# Designing a minibinder against a Paenibacillus bactofilin

The target is a bactofilin family protein from Paenibacillus.

Target sequence: MLGKSKSASTRSIPSTDTLISYGTEMEGIIHSPSNLRIDGAFKGEIRSDGIVVIGEKGEAHSNIEAQQIIIAGKVFGELKSSGKITITPSGIVSGNCESQWLVIQEGGILNGSSQMERLEQAGDNKQKPTSKVNAEGKPNPDHKVNEKQAG

Starting binder sequence: GPAVLNLRTSNGLKLRMIAYGEEYLELISLLAELVGDDDVDYEKLSDEEIIKRIRDFFTKKPDIIVEVENNIIRLRDKKTGAELQIEVDRQ

Structure prediction before any mutation:
């Protein structure tokens, strides 16, 4: 083949367009088919078909919907990802998160609730009992049953 | 539909924008770069002075077509087809 950079879905680096830099504030509704990064202040709504990154200097008062969301700065609002949300050590999220996977790295903060939309508990969710939950739930861990593993 | 965006800077600029097409975010990023590191007090400028500063900046960019009509600036990136319509917001 031809050696071109298969940047197919993700090239090795998440090169993204920086929407605004520190010192600038923007308000509105963003719809983007590609990745984007915010290093300034944004208020409103953000929707992307790719990865949204709120950089360490970024602050978003916004609902954010994307395929992946990475928070290294501050977010106030609802986050919804069709895949993974990651809060890095410098990230602070105040609001609700809905995703298939939530990763909070050491030092990251979530003040709010999270819900994993794929659901179910299938059981390996470890039913950790709860922490700051929204209190609904009867979380029903399917606990153990490993039998699907035939083995 | 098109994105509707408001931009405000710490030096007093307020713009209302409508964006069309893909990759319009690069146009917005360039605009923010112009106005975010500027030693100008935009609250003291008239709409026409603000429009002239934006037009002069983008006219220097070879891949961007700039048109001004009725105090509305339209930017179009020739490479991507994205367009950004900008109006000074005097709320």
């Amino acid at each position: 083949m031809l050696g071109k950079s298969k940047s197919a879905s993700t090239r090795s680096i998440p090169s993204t367009d920086t929407l605004i830099s520190y010192g600038t504030e923007m308000e509105g509704i963003i719809h983007s088919p590609s990745n984007l990064r915010i290093d300034g202040a944004f208020k409103g709504e953000i929707r992307s078909d790719g990865i949204v990154v709120i950089g360490e200097k970024g602050e978003a008062h916004s609902n954010i919907e994307a395929q992946q969301i990475i928070i290294a700065g501050k977010v106030f609002g609802e986050l919804k990802s069709s895949g993974k949300i990651t809060i890095t050590p410098s990230g602070i999220v105040s609001g609700n998160c809905e995703s298939q996977w939530l990763v909070i790295q050491e030092g990251g903060i979530l003040n709010g609730s999270s819900q994993m939309e794929r659901l179910e508990q299938a059981g390996d969710n470890k039913q950790k009992p709860t922490s700051k939950v929204n209190a609904e739930g009867k979380p029903n861990p399917d606990h153990k049953v490993n039998e699907k593993q035939a083995g | 539909g098109p994105a509707v965006l408001n931009l405000r800077t710490s030096n007093g600029l307020k713009l209302r924008m409508i964006a069309y097409g893909e990759e319009y975010l690069e146009l917005i990023s360039l605009l923010a770069e112009l106005v975010g590191d500027d030693d100008v007090d935009y609250e003291k400028l008239s709409d026409e002075e603000i429009i002239k500063r934006i037009r002069d900046f983008f006219t220097k960019k070879p891949d961007i077509i700039v048109e001004v009509e009725n105090n509305i600036i339209r930017l179009r990136d020739k490479k991507t087809g994205a367009e950004l319509q900008i109006e000074v917001d005097r709320q």

All structures and mutation effects described here come from computational prediction, not from measurement.

## The binder's first helix and first strand

Problem: Step 1 changes leucine 25 to phenylalanine in the binder's first helix. How does this compare with the starting design, the initial baseline?

Solution: The variant is a poorer predicted binder, so the baseline stays. Binder Leu25 rests against target Leu19 and Ser32, whereas the Phe25 variant cannot be placed reliably on the target. Both side chains are hydrophobic, which suggests that shape matters here and that a rigid ring fits less well.

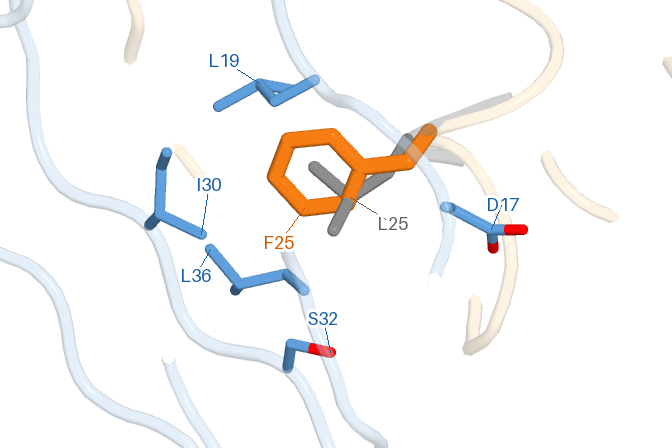
Leucine 25 to phenylalanine, with the variant laid onto the baseline pose, shows the old side chain in gray, the new one in orange, and target Asp17, Leu19, Ile30, Ser32 and Leu36 in blue. Dashes in these pictures mark polar contacts in a single prediction; the description keeps to bonds found in a majority of the models.

Problem: Step 2 combines arginine 8 to histidine, in the binder's first strand, with leucine 25 to phenylalanine. What happens?

Solution: Predicted affinity is lower, and neither mutation is kept. Binder Arg8 forms a backbone hydrogen bond and a salt bridge with target Glu25, but the variant has no dependable bound position. Histidine is shorter and mostly uncharged, although its role is unclear because Phe25 is already unfavorable alone.

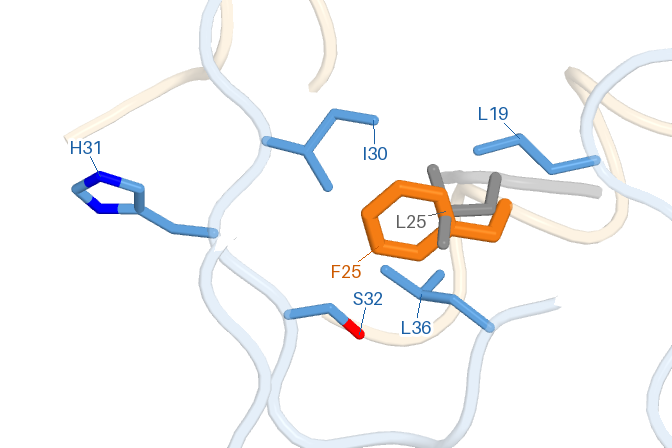
Leucine 25 to phenylalanine is shown with target Leu19, Ile30, His31, Ser32 and Leu36.

Problem: Step 3 changes leucine 5 to aspartate in the binder's first strand and isoleucine 28 to phenylalanine in its first helix. How does the pair fare?

Solution: It is predicted to be harmful and is dropped. Binder Leu5 lies against target Met26, Gly28 and Ile29, while binder Ile28 meets target Leu19 and Met26. After the change, the binder's placement is uncertain. A charge beside this largely hydrophobic surface, crowding by the ring, or both could be responsible.

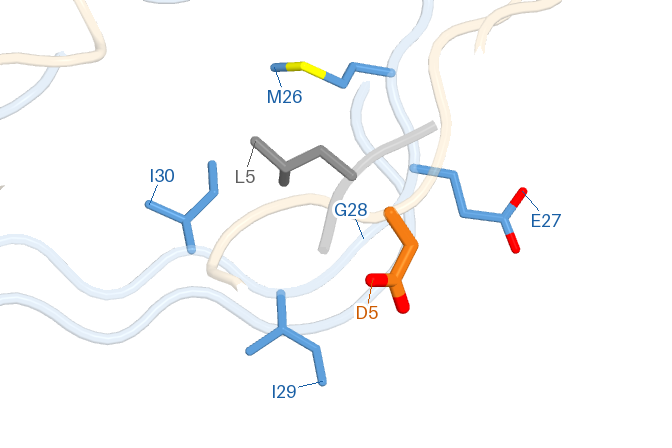
Leucine 5 to aspartate, with the variant laid onto the baseline pose, appears beside target Met26, Glu27, Gly28, Ile29 and Ile30.

Problem: Step 4 changes leucine 5 to arginine and arginine 8 to lysine, both in the binder's first strand. What is the effect?

Solution: The pair is predicted to be tolerated, with no clear gain, so the baseline stands. Binder Arg5 trades leucine's packing for a backbone hydrogen bond with target Glu27. Binder Lys8 loses the salt bridge but touches target Glu25 and keeps its backbone bond, and binder Ser10 gains contact with target Gly23. Pairing through the backbone may explain why these side chains are accepted.

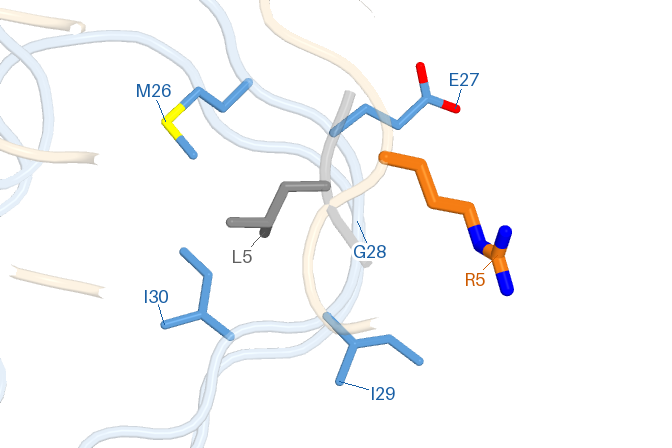
Leucine 5 to arginine is shown with target Met26, Glu27, Gly28, Ile29 and Ile30.

## In and around the binder's helices

Problem: Step 5 changes glutamate 33 to glutamine in the binder's first helix and lysine 60 to glutamate in its second. How does the design respond?

Solution: It is a far better predicted binder, and both mutations enter the baseline. Neither position touches the target consistently before or after, so direct contacts do not explain the gain. The altered charge distribution may matter, but neither mutation can be credited alone.

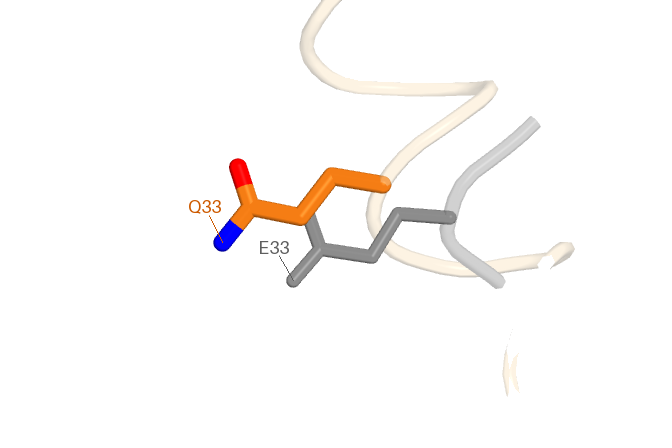
Glutamate 33 to glutamine is shown with no target residue near enough to draw.

Problem: Step 6 changes glutamate 22 to methionine in a binder loop and leucine 25 to methionine in the first helix. What follows?

Solution: Predicted affinity is much lower, and the pair is discarded. In the baseline, binder Glu22 touches target Pro33, and binder Leu25 nestles among target Leu19, Ser32 and Leu36. The variant yields no trustworthy complex. This fits a preference for leucine's branched shape at position 25, though the loop mutation may contribute.

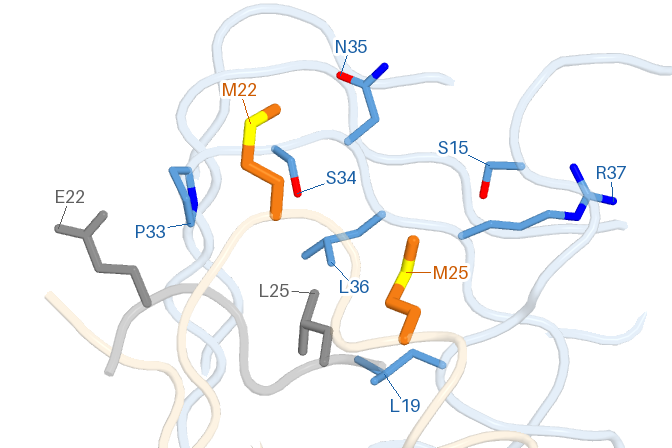
Leucine 25 to methionine and glutamate 22 to methionine appear with target Ser15, Leu19, Pro33, Ser34, Asn35, Leu36 and Arg37.

Problem: Step 7 changes leucine 7 to phenylalanine in the binder's first strand and alanine 32 to phenylalanine in its first helix. What do the two rings do?

Solution: Together they are predicted to be very damaging and are not kept. Binder Leu7 contacts target Thr24 and binder Ala32 contacts target Ile20, but the variant's position is unresolved. Where alanine already reaches the target there may be little room for a ring, although either mutation could be the cause.

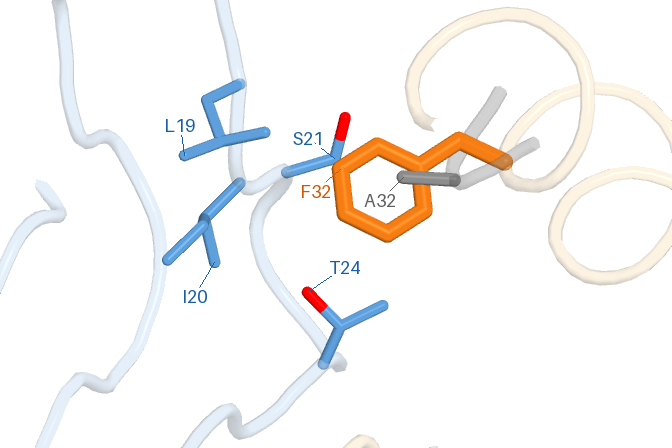
Alanine 32 to phenylalanine is shown with target Leu19, Ile20, Ser21 and Thr24.

Problem: Step 8 changes glycine 36 to asparagine in the binder's first helix. How does it compare?

Solution: This is a poorer predicted binder, so glycine stays. Binder Gly36 only grazes target Thr24, whereas Asn36 hydrogen bonds to it and touches target Ser21. Binder Leu25 also gains contact with target Ile30. These additions do not explain the decline; perhaps glycine permits a backbone shape that is harder for asparagine to adopt.

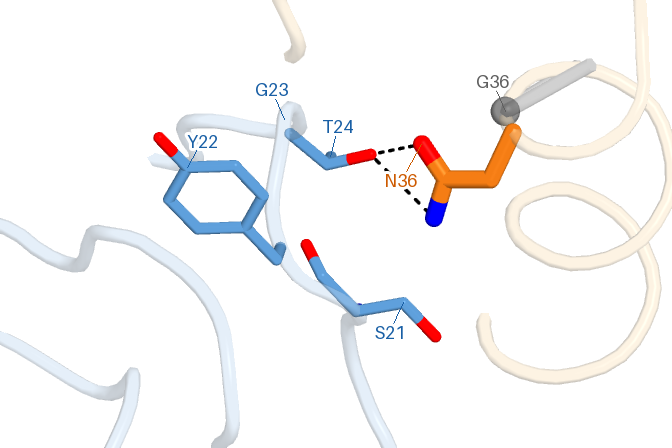
Glycine 36 to asparagine appears beside target Ser21, Tyr22, Gly23 and Thr24.

## The binder's strands and the loop after its second helix

Problem: Step 9 changes proline 62 to glutamate in the loop after the binder's second helix. What is the result?

Solution: Predicted affinity is higher, and Glu62 joins the baseline. Neither residue makes a lasting target contact at this stage, so the cause is uncertain. Replacing proline frees the backbone and restores an amide hydrogen, which might let the loop settle more favorably.

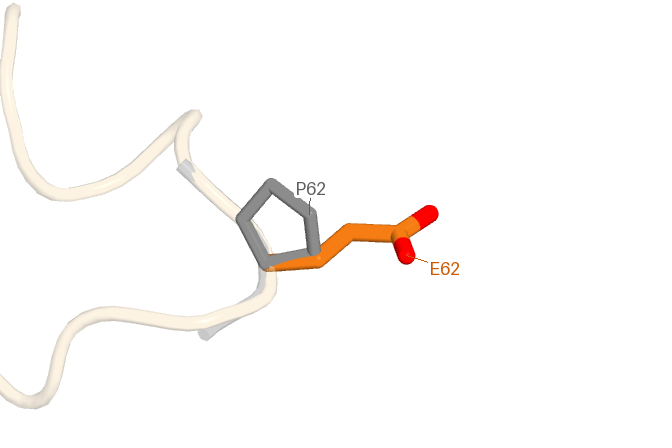
Proline 62 to glutamate is shown with the old binder laid onto the new pose and no target residue close enough to draw.

Problem: Step 10 changes aspartate 77 to tryptophan in the binder's fourth strand. How does this fare?

Solution: The mutation is predicted to be very harmful and is rejected. Neither side chain steadily contacts the target, yet binder Ser10 loses its contact with target Gly23. The effect may be indirect, with the bulky ring disturbing the binder's own structure.

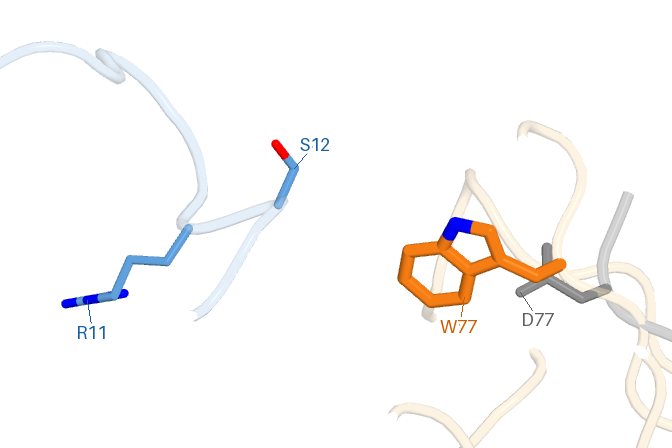
Aspartate 77 to tryptophan is shown with target Arg11 and Ser12.

Problem: Step 11 changes leucine 5 to tyrosine in the binder's first strand and lysine 61 to tyrosine in the loop after its second helix. What happens?

Solution: The pair is predicted to be highly advantageous and enters the baseline. Binder Leu5 touches only target Gly28 in the preceding baseline, while Tyr5 covers target Met26, Gly28 and Ile29 and hydrogen bonds to the Ile29 backbone. Binder Tyr61 lies against target Arg11 and Ser12, where lysine has no steady contact. Tyrosine's broad ring and polar tip plausibly suit both sites, but the two contributions cannot be separated.

The pose also shifts. Binder Leu25 reaches target Ile30, binder Leu30 meets target Pro14, and binder Glu60 forms a backbone hydrogen bond with target Arg11. In exchange, the binder loses the Arg8 salt bridge to target Glu25, the Glu22 contact with target Pro33, and the Tyr24 hydrogen bond to the backbone of target His31.

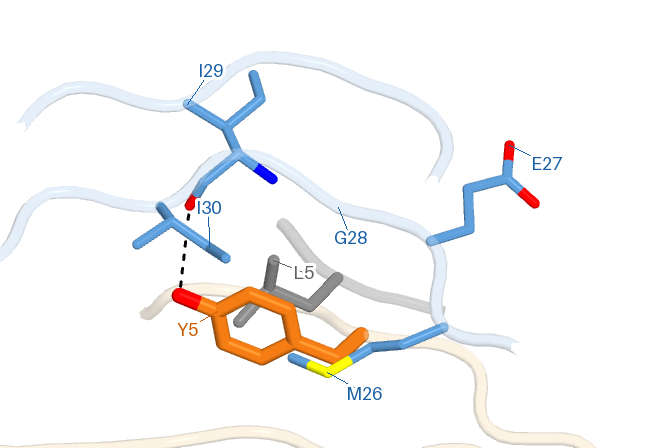
Leucine 5 to tyrosine appears with target Met26, Glu27, Gly28, Ile29 and Ile30.

## The binder's second helix

Problem: Step 12 changes phenylalanine 57 to leucine in the binder's second helix. What is the effect?

Solution: It is predicted to be harmless but brings no clear gain, so Phe57 stays. Neither residue has a persistent target contact, and leucine probably preserves enough hydrophobic character within the binder.

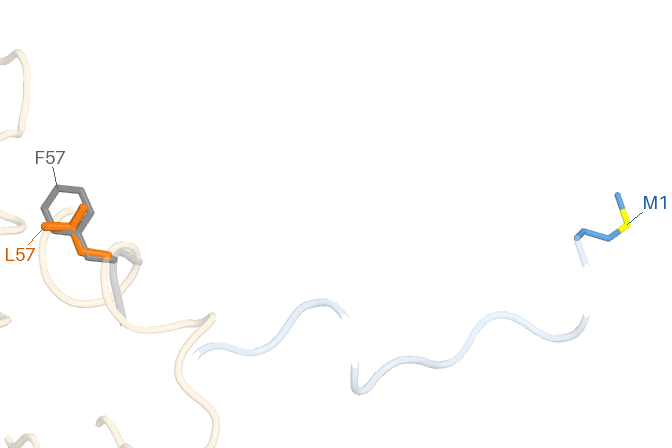
Phenylalanine 57 to leucine is shown with target Met1.

Problem: Step 13 changes threonine 59 to aspartate and glutamate 60 to arginine in the same helix. How does the design respond?

Solution: Predicted affinity is about the same, and the baseline holds. Binder Thr59 just brushes target Ser9, and Asp59 has no steady contact. Binder Glu60 makes backbone hydrogen bonds with target Thr10 and Arg11, and also rests against Arg11 in a salt bridge. Binder Arg60 retains only the packing and brings like charges together. The contacts do not explain why this costs so little.

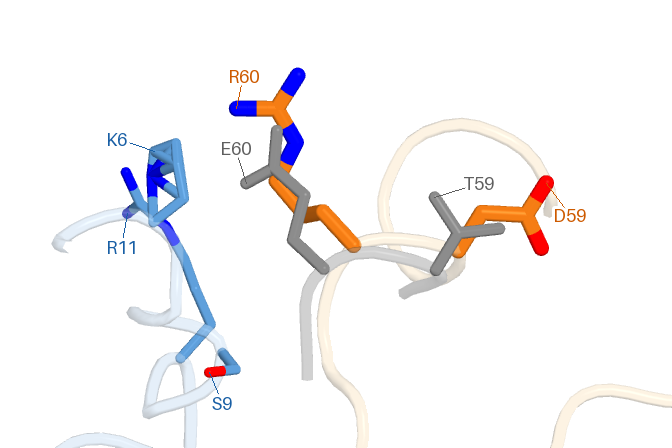
Glutamate 60 to arginine and threonine 59 to aspartate appear with target Lys6, Ser9 and Arg11.

Problem: Step 14 changes the binder's glutamate 60 to arginine alone. What follows?

Solution: The mutation is predicted to be tolerated, with little change, and is not adopted. Binder Arg60 holds none of glutamate's contacts with target Thr10 and Arg11. This suggests that those interactions, including the salt bridge, are dispensable in this baseline.

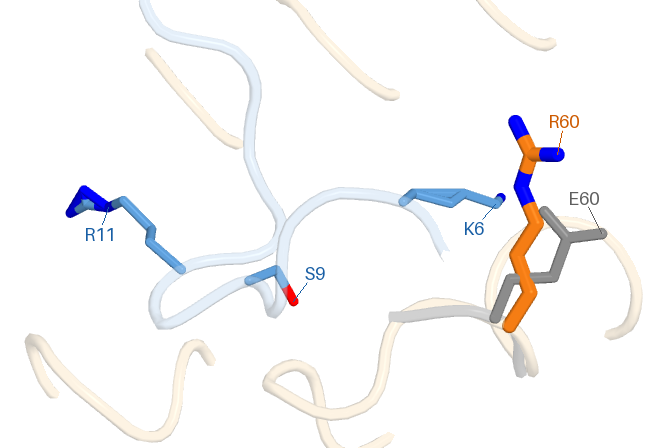
Glutamate 60 to arginine is shown with target Lys6, Ser9 and Arg11.

## The binder's first helix with its loop and strands

Problem: Step 15 changes leucine 30 to valine in the binder's first helix and isoleucine 64 to leucine in its third strand. How does the pair compare?

Solution: The variant is a comparable predicted binder, and the baseline remains. Binder Leu30 touches target Ile13 and Pro14, while Val30 keeps only Pro14. Binder position 64 contacts target Ile13 with either side chain. This patch appears to accept modest changes in hydrophobic shape.

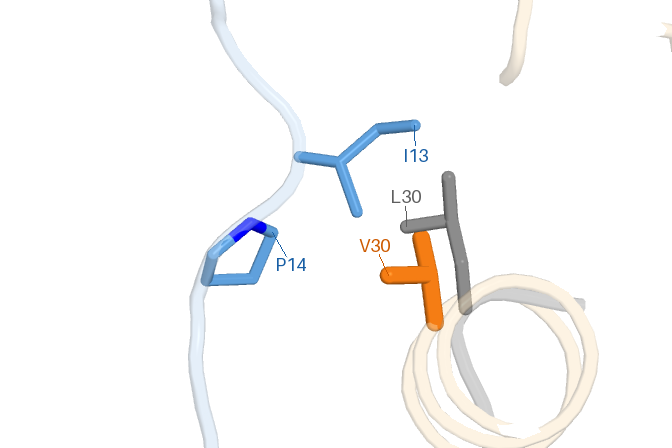
Leucine 30 to valine appears beside target Ile13 and Pro14.

Problem: Step 16 changes aspartate 38 to methionine in the loop after the binder's first helix. What is the result?

Solution: Predicted affinity is lower, so Asp38 stays. Neither residue consistently touches the target, but binder Leu7 loses its packing against target Met26, as does binder Glu60 against target Arg11. Aspartate may help to shape the loop and so influence the interface indirectly.

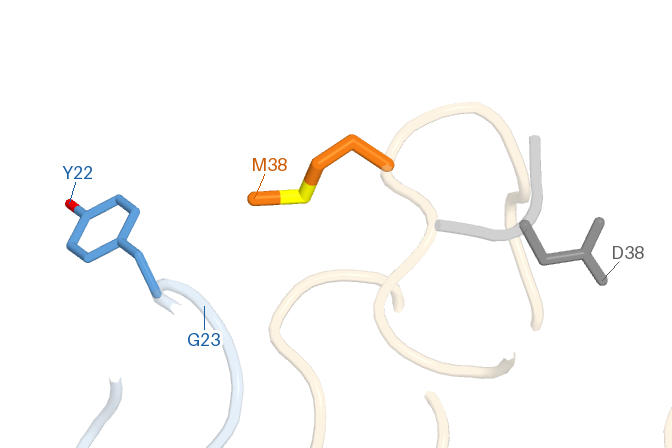
Aspartate 38 to methionine, with the old binder laid onto the new pose, is shown with target Tyr22 and Gly23.

Problem: Step 17 changes arginine 8 to glutamate in the binder's first strand and leucine 27 to alanine in its first helix. What happens?

Solution: The pair is predicted to be severely damaging and is dropped. Binder Arg8 shares a backbone hydrogen bond with target Glu25, and binder Leu27 skims target Ile13; the variant has no reliable bound arrangement. Binder Glu8 may repel target Glu25 and Glu27, and alanine may loosen the binder's internal packing, but neither effect is isolated.

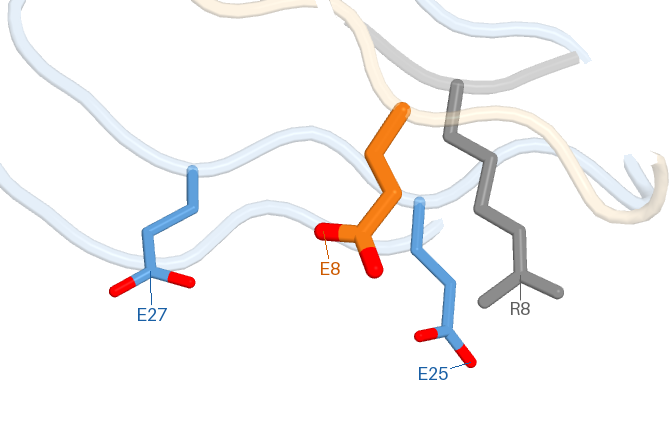
Arginine 8 to glutamate is shown with target Glu25 and Glu27.

## The whole interface

The best design is the baseline from step 11, a far better predicted binder than the start, with a confidently modelled interface. It carries Tyr5, Gln33, Glu60, Tyr61 and Glu62.

Final binder sequence: GPAVYNLRTSNGLKLRMIAYGEEYLELISLLAQLVGDDDVDYEKLSDEEIIKRIRDFFTEYEDIIVEVENNIIRLRDKKTGAELQIEVDRQ

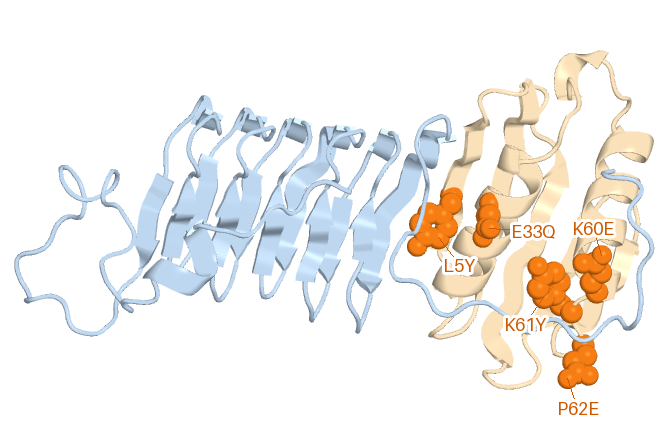
The final complex shows the target in pale blue and the binder in pale orange, with side chains that differ from the start as orange spheres.

The predictions favor a binder that pairs with the target's backbone, through binder Asn6, Arg8 and Ser10 opposite target Glu27, Glu25 and Gly23. Arginine or lysine suits binder position 8. Aliphatic side chains supply packing alongside: binder Leu7 against target Thr24 and Met26, and binder Leu25 and Ile28 around target Leu19, with binder Ser29 bonding to the backbone of target Thr18.

They also favor tyrosines at binder positions 5 and 61, tested together, which reach target Met26 to Ile29 and target Arg11 and Ser12, respectively. Along that target loop, binder Glu62 shares a backbone bond with Arg11, and binder Leu30, Ile64 and Asp77 meet Ile13. Binder positions 30 and 64 accept similar hydrophobic residues. Gln33 with Glu60 is favored as a pair, although position 60 later accepts arginine.

In the binder, the predictions argue against phenylalanine at 25, asparagine at 36, methionine at 38 and tryptophan at 77. Less certainly, because the evidence comes from paired mutations, they disfavor acidic residues at 5 and 8, rings at 7, 28 and 32, methionine at 22 and 25, and alanine at 27.